The target was a bacterial response regulator, or possibly one domain of it: MAEPTVLVVDDSPTVRKIVQMTLQREHIRVITVGDGLSALTSVADEMPAVILLDIQLPRMDGYQICQIIRKNLQFRQIPIIMLSGKDGLFDKMRGRLAGSTEYLTKPFDSVELVQTVKKHLANWQERVPSQQEGARHRLRYRG

The starting design was a 70-residue minibinder: MIDEDDKALTPEEIEDIFAFVREKAAEYAGSPNGDRPGRRTAFMLAALIYVLENGNASLARELLKRLKKQ

This is the structural model for those sequences.
Amino acid sequence: MAEPTVLVVDDSPTVRKIVQMTLQREHIRVITVGDGLSALTSVADEMPAVILLDIQLPRMDGYQICQIIRKNLQFRQIPIIMLSGKDGLFDKMRGRLAGSTEYLTKPFDSVELVQTVKKHLANWQERVPSQQEGARHRLRYRG
Amino acid sequence: MIDEDDKALTPEEIEDIFAFVREKAAEYAGSPNGDRPGRRTAFMLAALIYVLENGNASLARELLKRLKKQ
Repeated sequence: MAEPTVLVVDDSPTVRKIVQMTLQREHIRVITVGDGLSALTSVADEMPAVILLDIQLPRMDGYQICQIIRKNLQFRQIPIIMLSGKDGLFDKMRGRLAGSTEYLTKPFDSVELVQTVKKHLANWQERVPSQQEGARHRLRYRG
Repeated sequence: MIDEDDKALTPEEIEDIFAFVREKAAEYAGSPNGDRPGRRTAFMLAALIYVLENGNASLARELLKRLKKQ
């Protein structure tokens, strides 16, 4: 049942399609959404293994979405890769303060995208909180 | 530059939102967040609190509408 899924959040239909096709060639399950509120519901519904998150979203930007996810104990460990048209030092620092895992500057090539996503998918089994999936718990948080 | 749209939410609206959040949080506090609807509701309530604390009235209204439709 729990299949690793990559959630792509970008308000550009072209970017969503390109990323979806690129990752699907690698046999990665992909869900795409176009706005921040849909991203939050998708995180809760799908519990994605990796999130690709555009910073420049209408209404609720990528930094806000990242901060909200990081406050939730069930989702705070999900790798978030920020997508930005800017690579300035302050933009990268702001991403890290919001809790992002990595930062990709647009335009990015397909090799860079796939390598970054696969890097974070490799540890999916070990990052999933086990309480809600019936696995024996790592009770370290209780001990 | 101060957010001028906070006055779009009246004090009564803010109290109603917090009462709704407390009621929904209590409904789910005694249940595991193992099913998808419960997980979604709990997370969206946390998002609503975050948005209220950051003073974005229009986003708070949109979140509340989505939560009430469920």

All structures and binding effects described here were computed, and none was measured.

The first design carried A42S, in the binder's second helix, and the swap was predicted to be neutral. Serine added a hydroxyl to a small side chain, but neither this design nor the starting one could be placed reliably on the target, so no partner for it could be identified. The starting design remained the template, the running best on which each new swap was made.

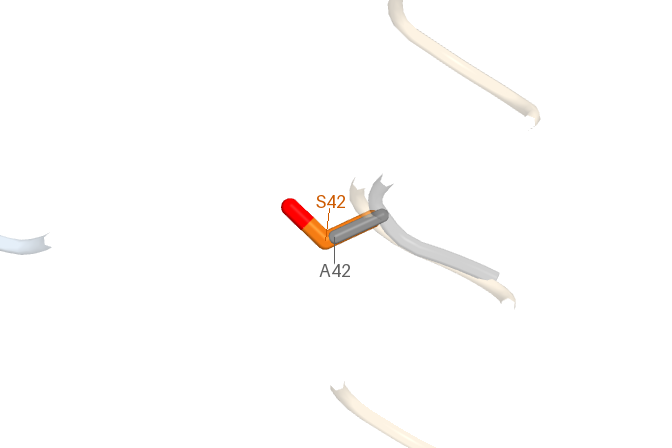
A42S, with the old side chain in gray and the new one in orange; target residues, blue in close-ups, were too distant to be drawn here. Dashes in these pictures mark polar contacts in a single prediction; only those that persist from model to model count as bonds in the text.

V51N, further along the same helix, was predicted to be deleterious. Exchanging a hydrophobic side chain for a polar amide may have weakened the binder's own packing, although without a settled binding mode there were no contacts to check.

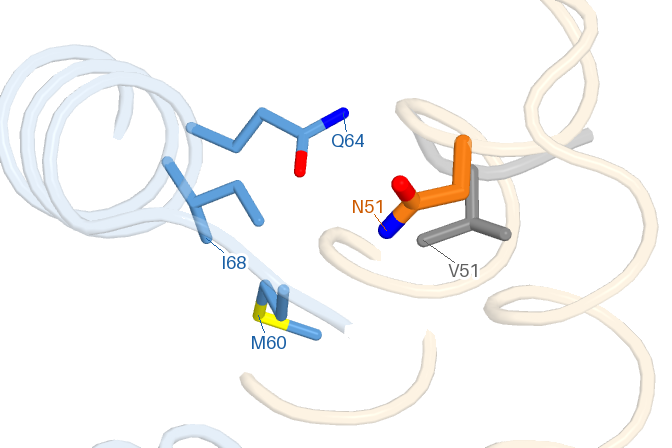
V51N, shown with target residues M60, Q64 and I68.

The prediction for F43Y, also in the second helix, was deleterious. The swap kept the aromatic ring and added a hydroxyl, a group that is costly to bury without a hydrogen-bond partner. Whether that cost applied was unclear, because the binder's placement stayed uncertain.

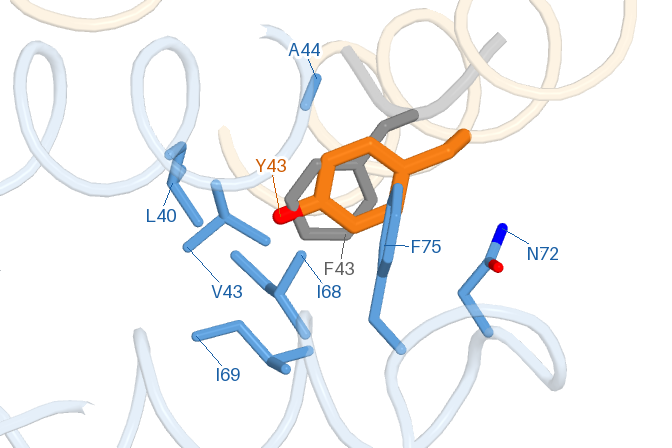
F43Y among target residues that include L40, V43, I68 and F75.

R39F+F43L+Y50F changed three positions in the second helix and was predicted to be deleterious. The design lost a positive charge and a hydroxyl, and traded the ring at position 43 for an aliphatic chain. This more hydrophobic helix found no definite seat on the target, and the effects of the swaps could not be separated.

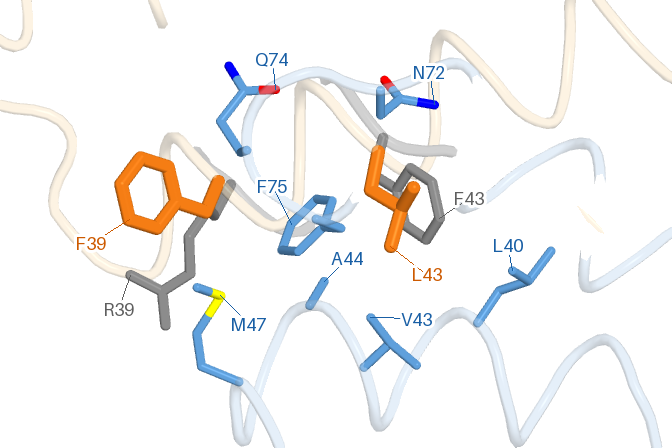
F43L and R39F, with target residues including L40, A44, M47 and F75.

In the third helix, R66K was predicted to be deleterious. Lysine preserved the charge while giving up arginine's flat guanidinium group and some of its hydrogen-bonding capacity. No dependable contacts were available to explain the result.

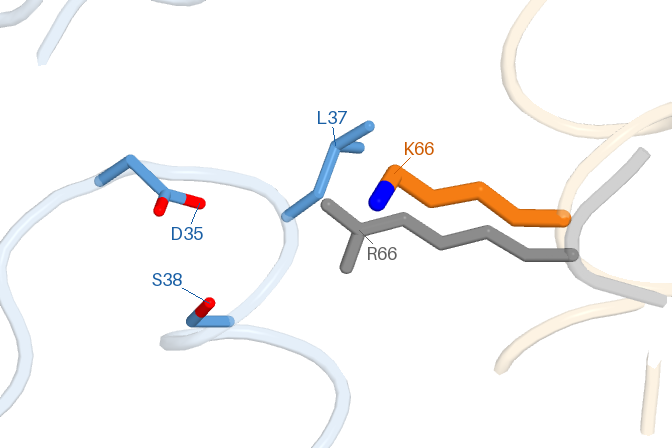
R66K beside target residues D35, L37 and S38.

The next design, R36K+E62D+L63E, spanned the second and third helices and came out as deleterious in the prediction. Two swaps conserved charge, whereas L63E put a carboxylate in place of a hydrophobic side chain. That was the largest chemical change, but it was not tested alone, and the complex remained poorly defined.

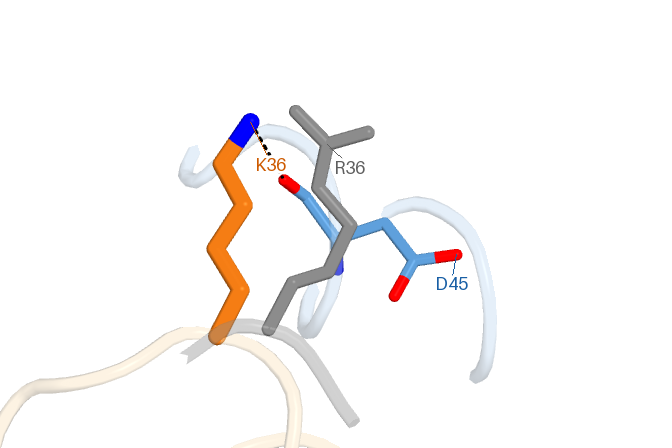
R36K, shown with target residue D45.

Y50W+L59R+R66Y was likewise predicted to be deleterious. It enlarged an aromatic side chain in the second helix and, in the third, added a positive charge at position 59 while removing one at 66. Once more there was no trustworthy arrangement from which to read a cause.

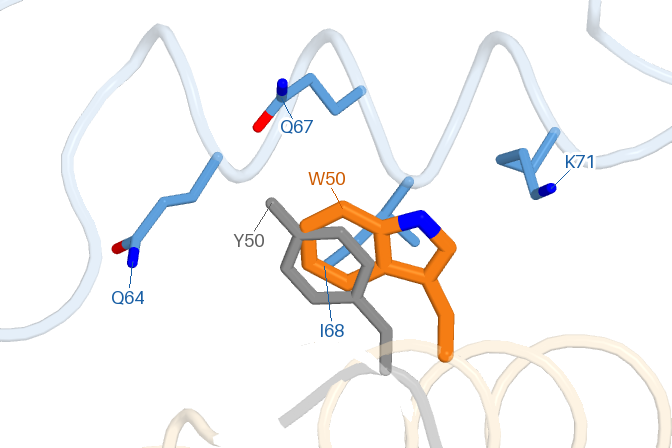
Y50W with target residues Q64, Q67, I68 and K71.

A deleterious effect was predicted for F43R+E53P+L59P. Besides introducing a charge at position 43, this design put a proline into both the second and third helices. Proline lacks the backbone NH used in helical hydrogen bonding, so a disturbed fold was plausible, though the uncertain complex offered no confirmation.

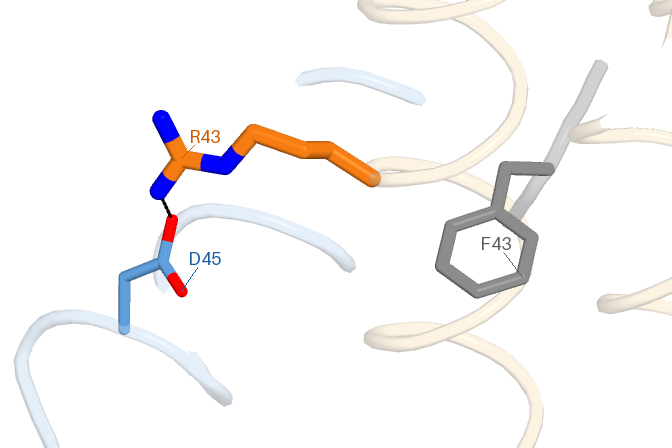
F43R with target residue D45, the old binder overlaid on the new pose.

N56S, in the loop between those helices, was predicted to be neutral. One small polar residue replaced another, an exchange that loops often tolerate, and the binding mode stayed unresolved.

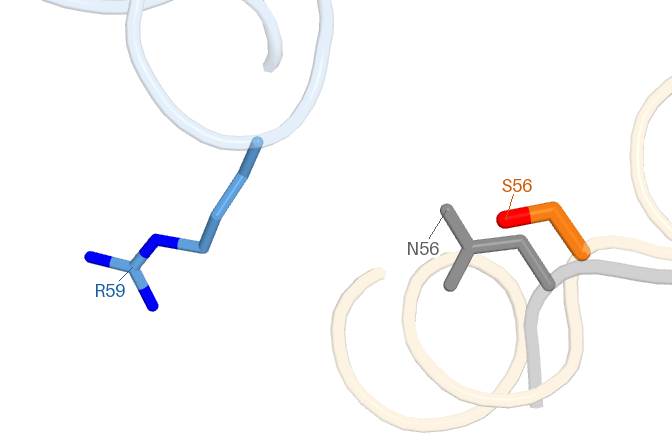
N56S, shown with target residue R59.

Back in the second helix, M44L was predicted to be deleterious. Leucine is hydrophobic like methionine but branched and less adaptable in shape, which may have mattered, although no reliable contacts showed how. The starting design was still the template.

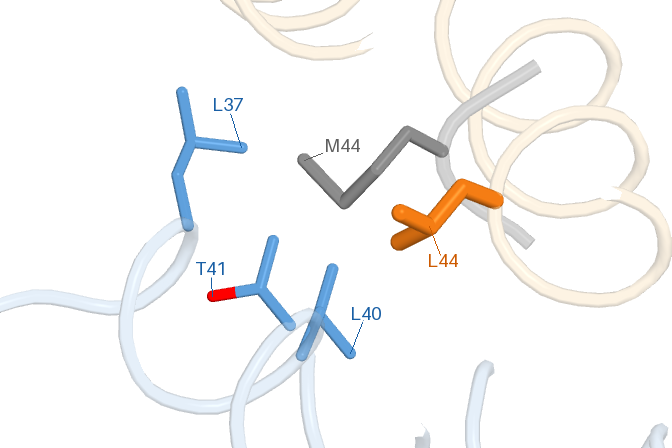
M44L beside target residues L37, L40 and T41.

F43I+A46T+L59M was predicted to be strongly beneficial. For the first time, the binder took up a well-defined position on the target. From its second helix, I43 lay against target residues L40, V43 and F75, and T46 against I68 and K71. From its third helix, M59 reached the target's L37, R59 and M60.

Each new side chain seemed suited to its surroundings. Isoleucine offered a compact shape to a hydrophobic patch, threonine had a methyl group and a hydroxyl for a surface of mixed character, and flexible methionine could adapt to a site formed by a target helix and loop. The swaps arrived together, however, so none could be credited individually. All three were carried forward in the new template.

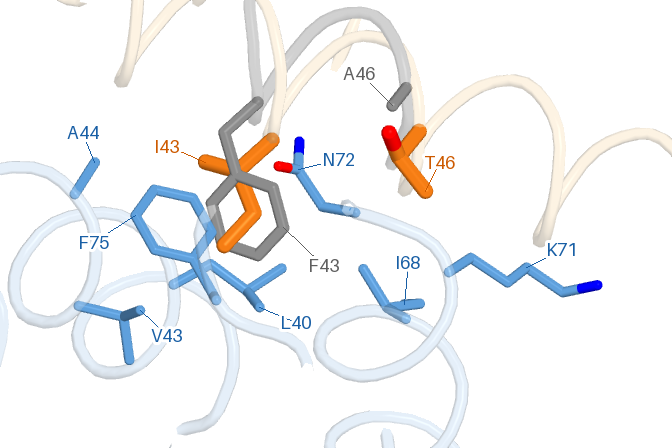
F43I and A46T, with target residues including L40, V43, I68, K71 and F75.

On this template, R39M was predicted to be deleterious. The binder's R39, early in the second helix, had made hydrogen bonds to the backbone of target residues A44 and D45 while resting against A44, M47, Q74 and F75. Methionine retained only the contacts with Q74 and F75. It has no donor for a backbone carbonyl, which probably accounted for part of the loss.

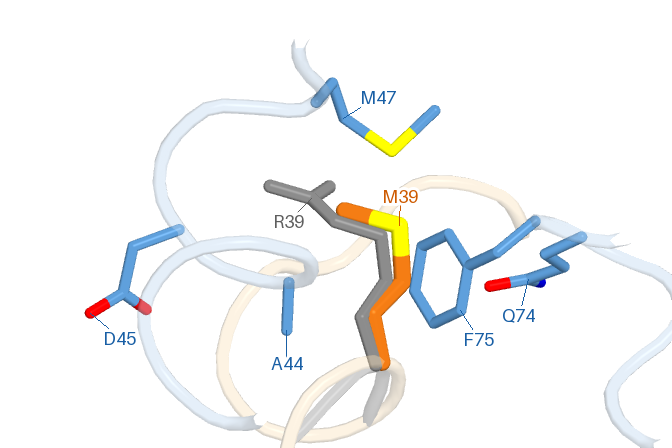
R39M with target residues A44, D45, M47, Q74 and F75.

For R39Y, the prediction was again deleterious. Tyrosine also met only the target's Q74 and F75, and its hydroxyl did not replace the bonds to the backbone. A donor fixed on a rigid ring was apparently a poor substitute for a guanidinium group on a flexible chain. The template kept R39.

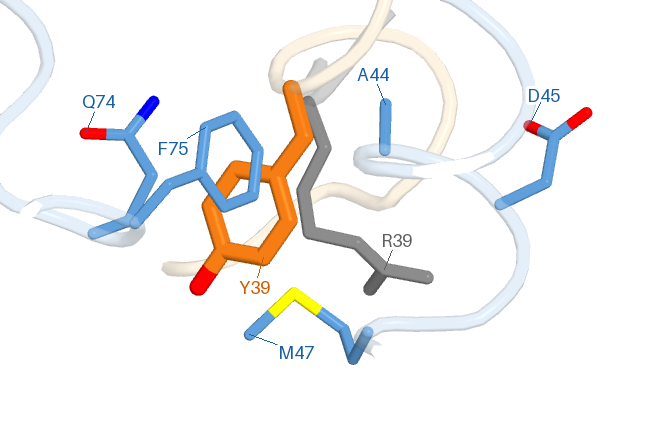
R39Y with target residues A44, D45, M47, Q74 and F75.

A42S was then made on the current template and was predicted to be beneficial. Alanine had only grazed target residues N72 and Q74, whereas serine engaged N72 through both a side-chain and a backbone hydrogen bond. The binder's I43 gained contact with N72 and lost it with the target's V43, and the binder's R36 parted from the target's D45.

A small hydroxyl is a natural partner for an asparagine amide, which can both donate and accept hydrogen bonds. The same swap had been neutral in the starting design, suggesting that it became useful only once the helix was held next to that partner. S42 joined the template.

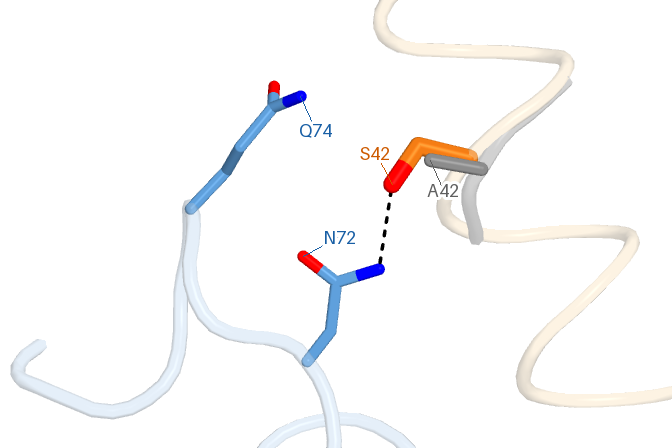
A42S beside target residues N72 and Q74.

R66Q was predicted to be neutral. The binder's arginine had leaned on the target's L37, and the shorter glutamine scarcely reached it. Neither that contact nor the positive charge appeared to contribute much, and the template retained R66.

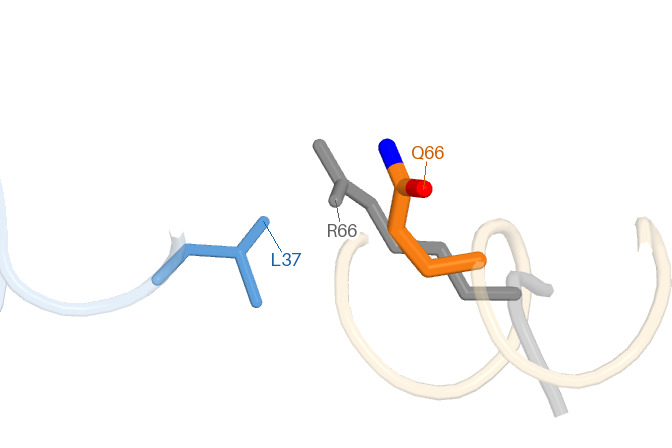
R66Q, shown with target residue L37.

In the first helix, Y28L was predicted to be beneficial. Neither tyrosine nor leucine made a persistent contact with the target, and the differences appeared along the binder's second helix. There R36 regained the target's D45, M44 came against the target's T41, and R39 recovered the hydrogen bond to the D45 backbone seen in an earlier template. Leucine may have adjusted the packing between the binder's helices and so improved how the second was presented, but this was only an inference. The design became the template.

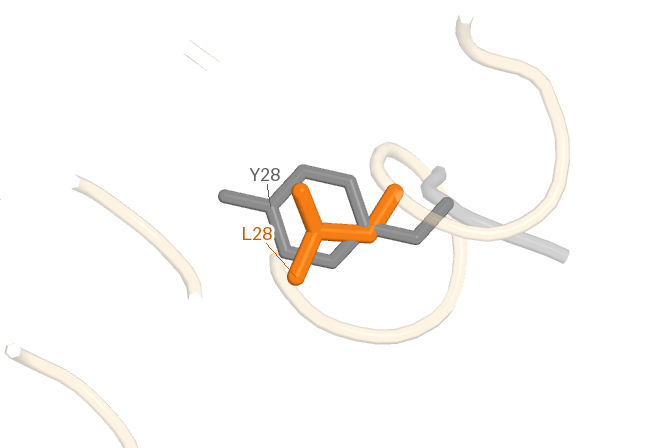
Y28L, with the old binder overlaid on the new pose and no target residue near enough to be drawn.

D35P, in the loop leading into the second helix, was predicted to be deleterious. Neither residue touched the target consistently, so the contacts did not explain the result. Aspartate often stabilizes the start of a helix, and proline may have removed that support or restricted the loop unfavorably. The swap was not kept.

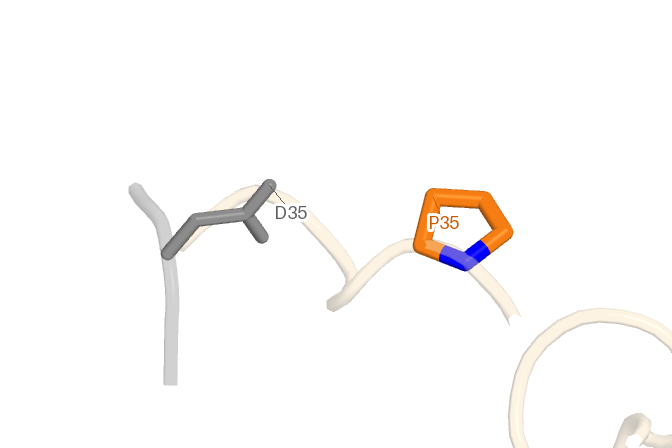
D35P, with the old binder superimposed on the new pose and no target residue within drawing range.

R40H+Y50L+M59Y was predicted to be strongly deleterious. The binder's R40 had lain against the target's A44 and formed a salt bridge with D45, whereas histidine, shorter and mostly uncharged, only brushed the target's T41 and A44. The binder's Y50 had covered target residues Q64, Q67, I68 and K71 and made a hydrogen bond to Q67, while leucine kept only Q64 and I68. Tyrosine at position 59 met the same target residues as methionine had.

Elsewhere, the binder's R39 lost its bond to the D45 backbone, and its T46 and E62 lost their packing against the target's N72 and L37, respectively. The missing salt bridge and the reduced coverage at position 50 were likely contributors, but no swap was isolated. The template was unchanged.

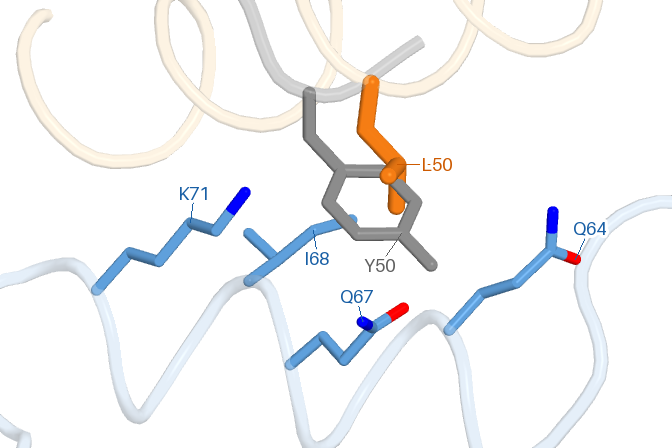
Y50L with target residues Q64, Q67, I68 and K71.

For R39W, a strongly deleterious effect was predicted. Tryptophan lay against target residues M47, Q74 and F75, but gave up the packing against A44 and the hydrogen bonds to the backbone of A44 and D45. The binder's T46 also lost its packing against the target's N72. As with methionine and tyrosine, bulk apparently could not compensate for arginine's hydrogen bonds, and the large indole may additionally have disturbed the fit of the helix.

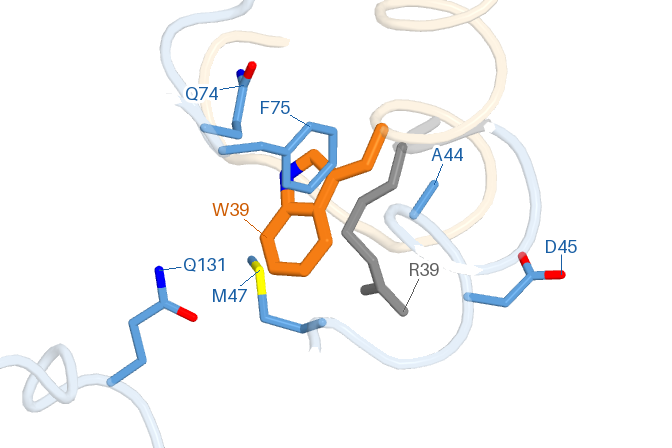
R39W with target residues including A44, D45, M47, Q74 and F75.

The best design overall carried Y28L+A42S+F43I+A46T+L59M. It was predicted to bind far better than the starting design, through a confidently modelled interface.

Its sequence was: MIDEDDKALTPEEIEDIFAFVREKAAELAGSPNGDRPGRRTSIMLTALIYVLENGNASMARELLKRLKKQ

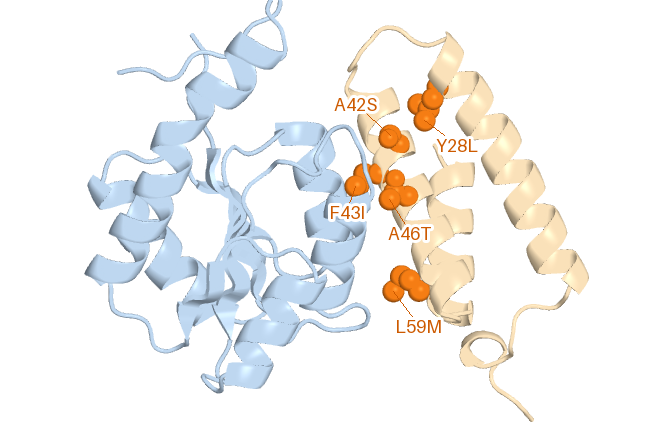
The whole final complex, with the target in pale blue, the binder in pale orange and the side chains that differ from the start as orange spheres.

Taken together, the predictions favored a binder whose second helix combined hydrophobic packing with well-placed polar groups. Near the start of that helix they favored arginine at 39, bonded to the backbone of the target's A44 and D45, and arginine at 40, paired with the D45 carboxylate. In the middle, small hydroxyl-bearing residues at 42 and 46 made hydrogen bonds to the target's N72, while isoleucine at 43 met the target's L40 and F75. The binder's M44 and A47 added packing against the target's T41 and I68, and tyrosine at 50 spanned the target helix from Q64 to K71 and bonded to Q67.

From the third helix, hydrophobic M59 and L63 gathered around the target's L37, and E62 formed a salt bridge with the target's R59, while position 66 tolerated glutamine. Away from the interface, leucine was preferred to tyrosine at 28. The preferences at 40, 43, 46, 50 and 59 rested largely on combined swaps and were less certain than those at 28, 39 and 42. The predictions argued against replacing R39 with a hydrophobic or aromatic residue, against proline at 35, and against a combination that sacrificed both the salt bridge at 40 and the tyrosine at 50.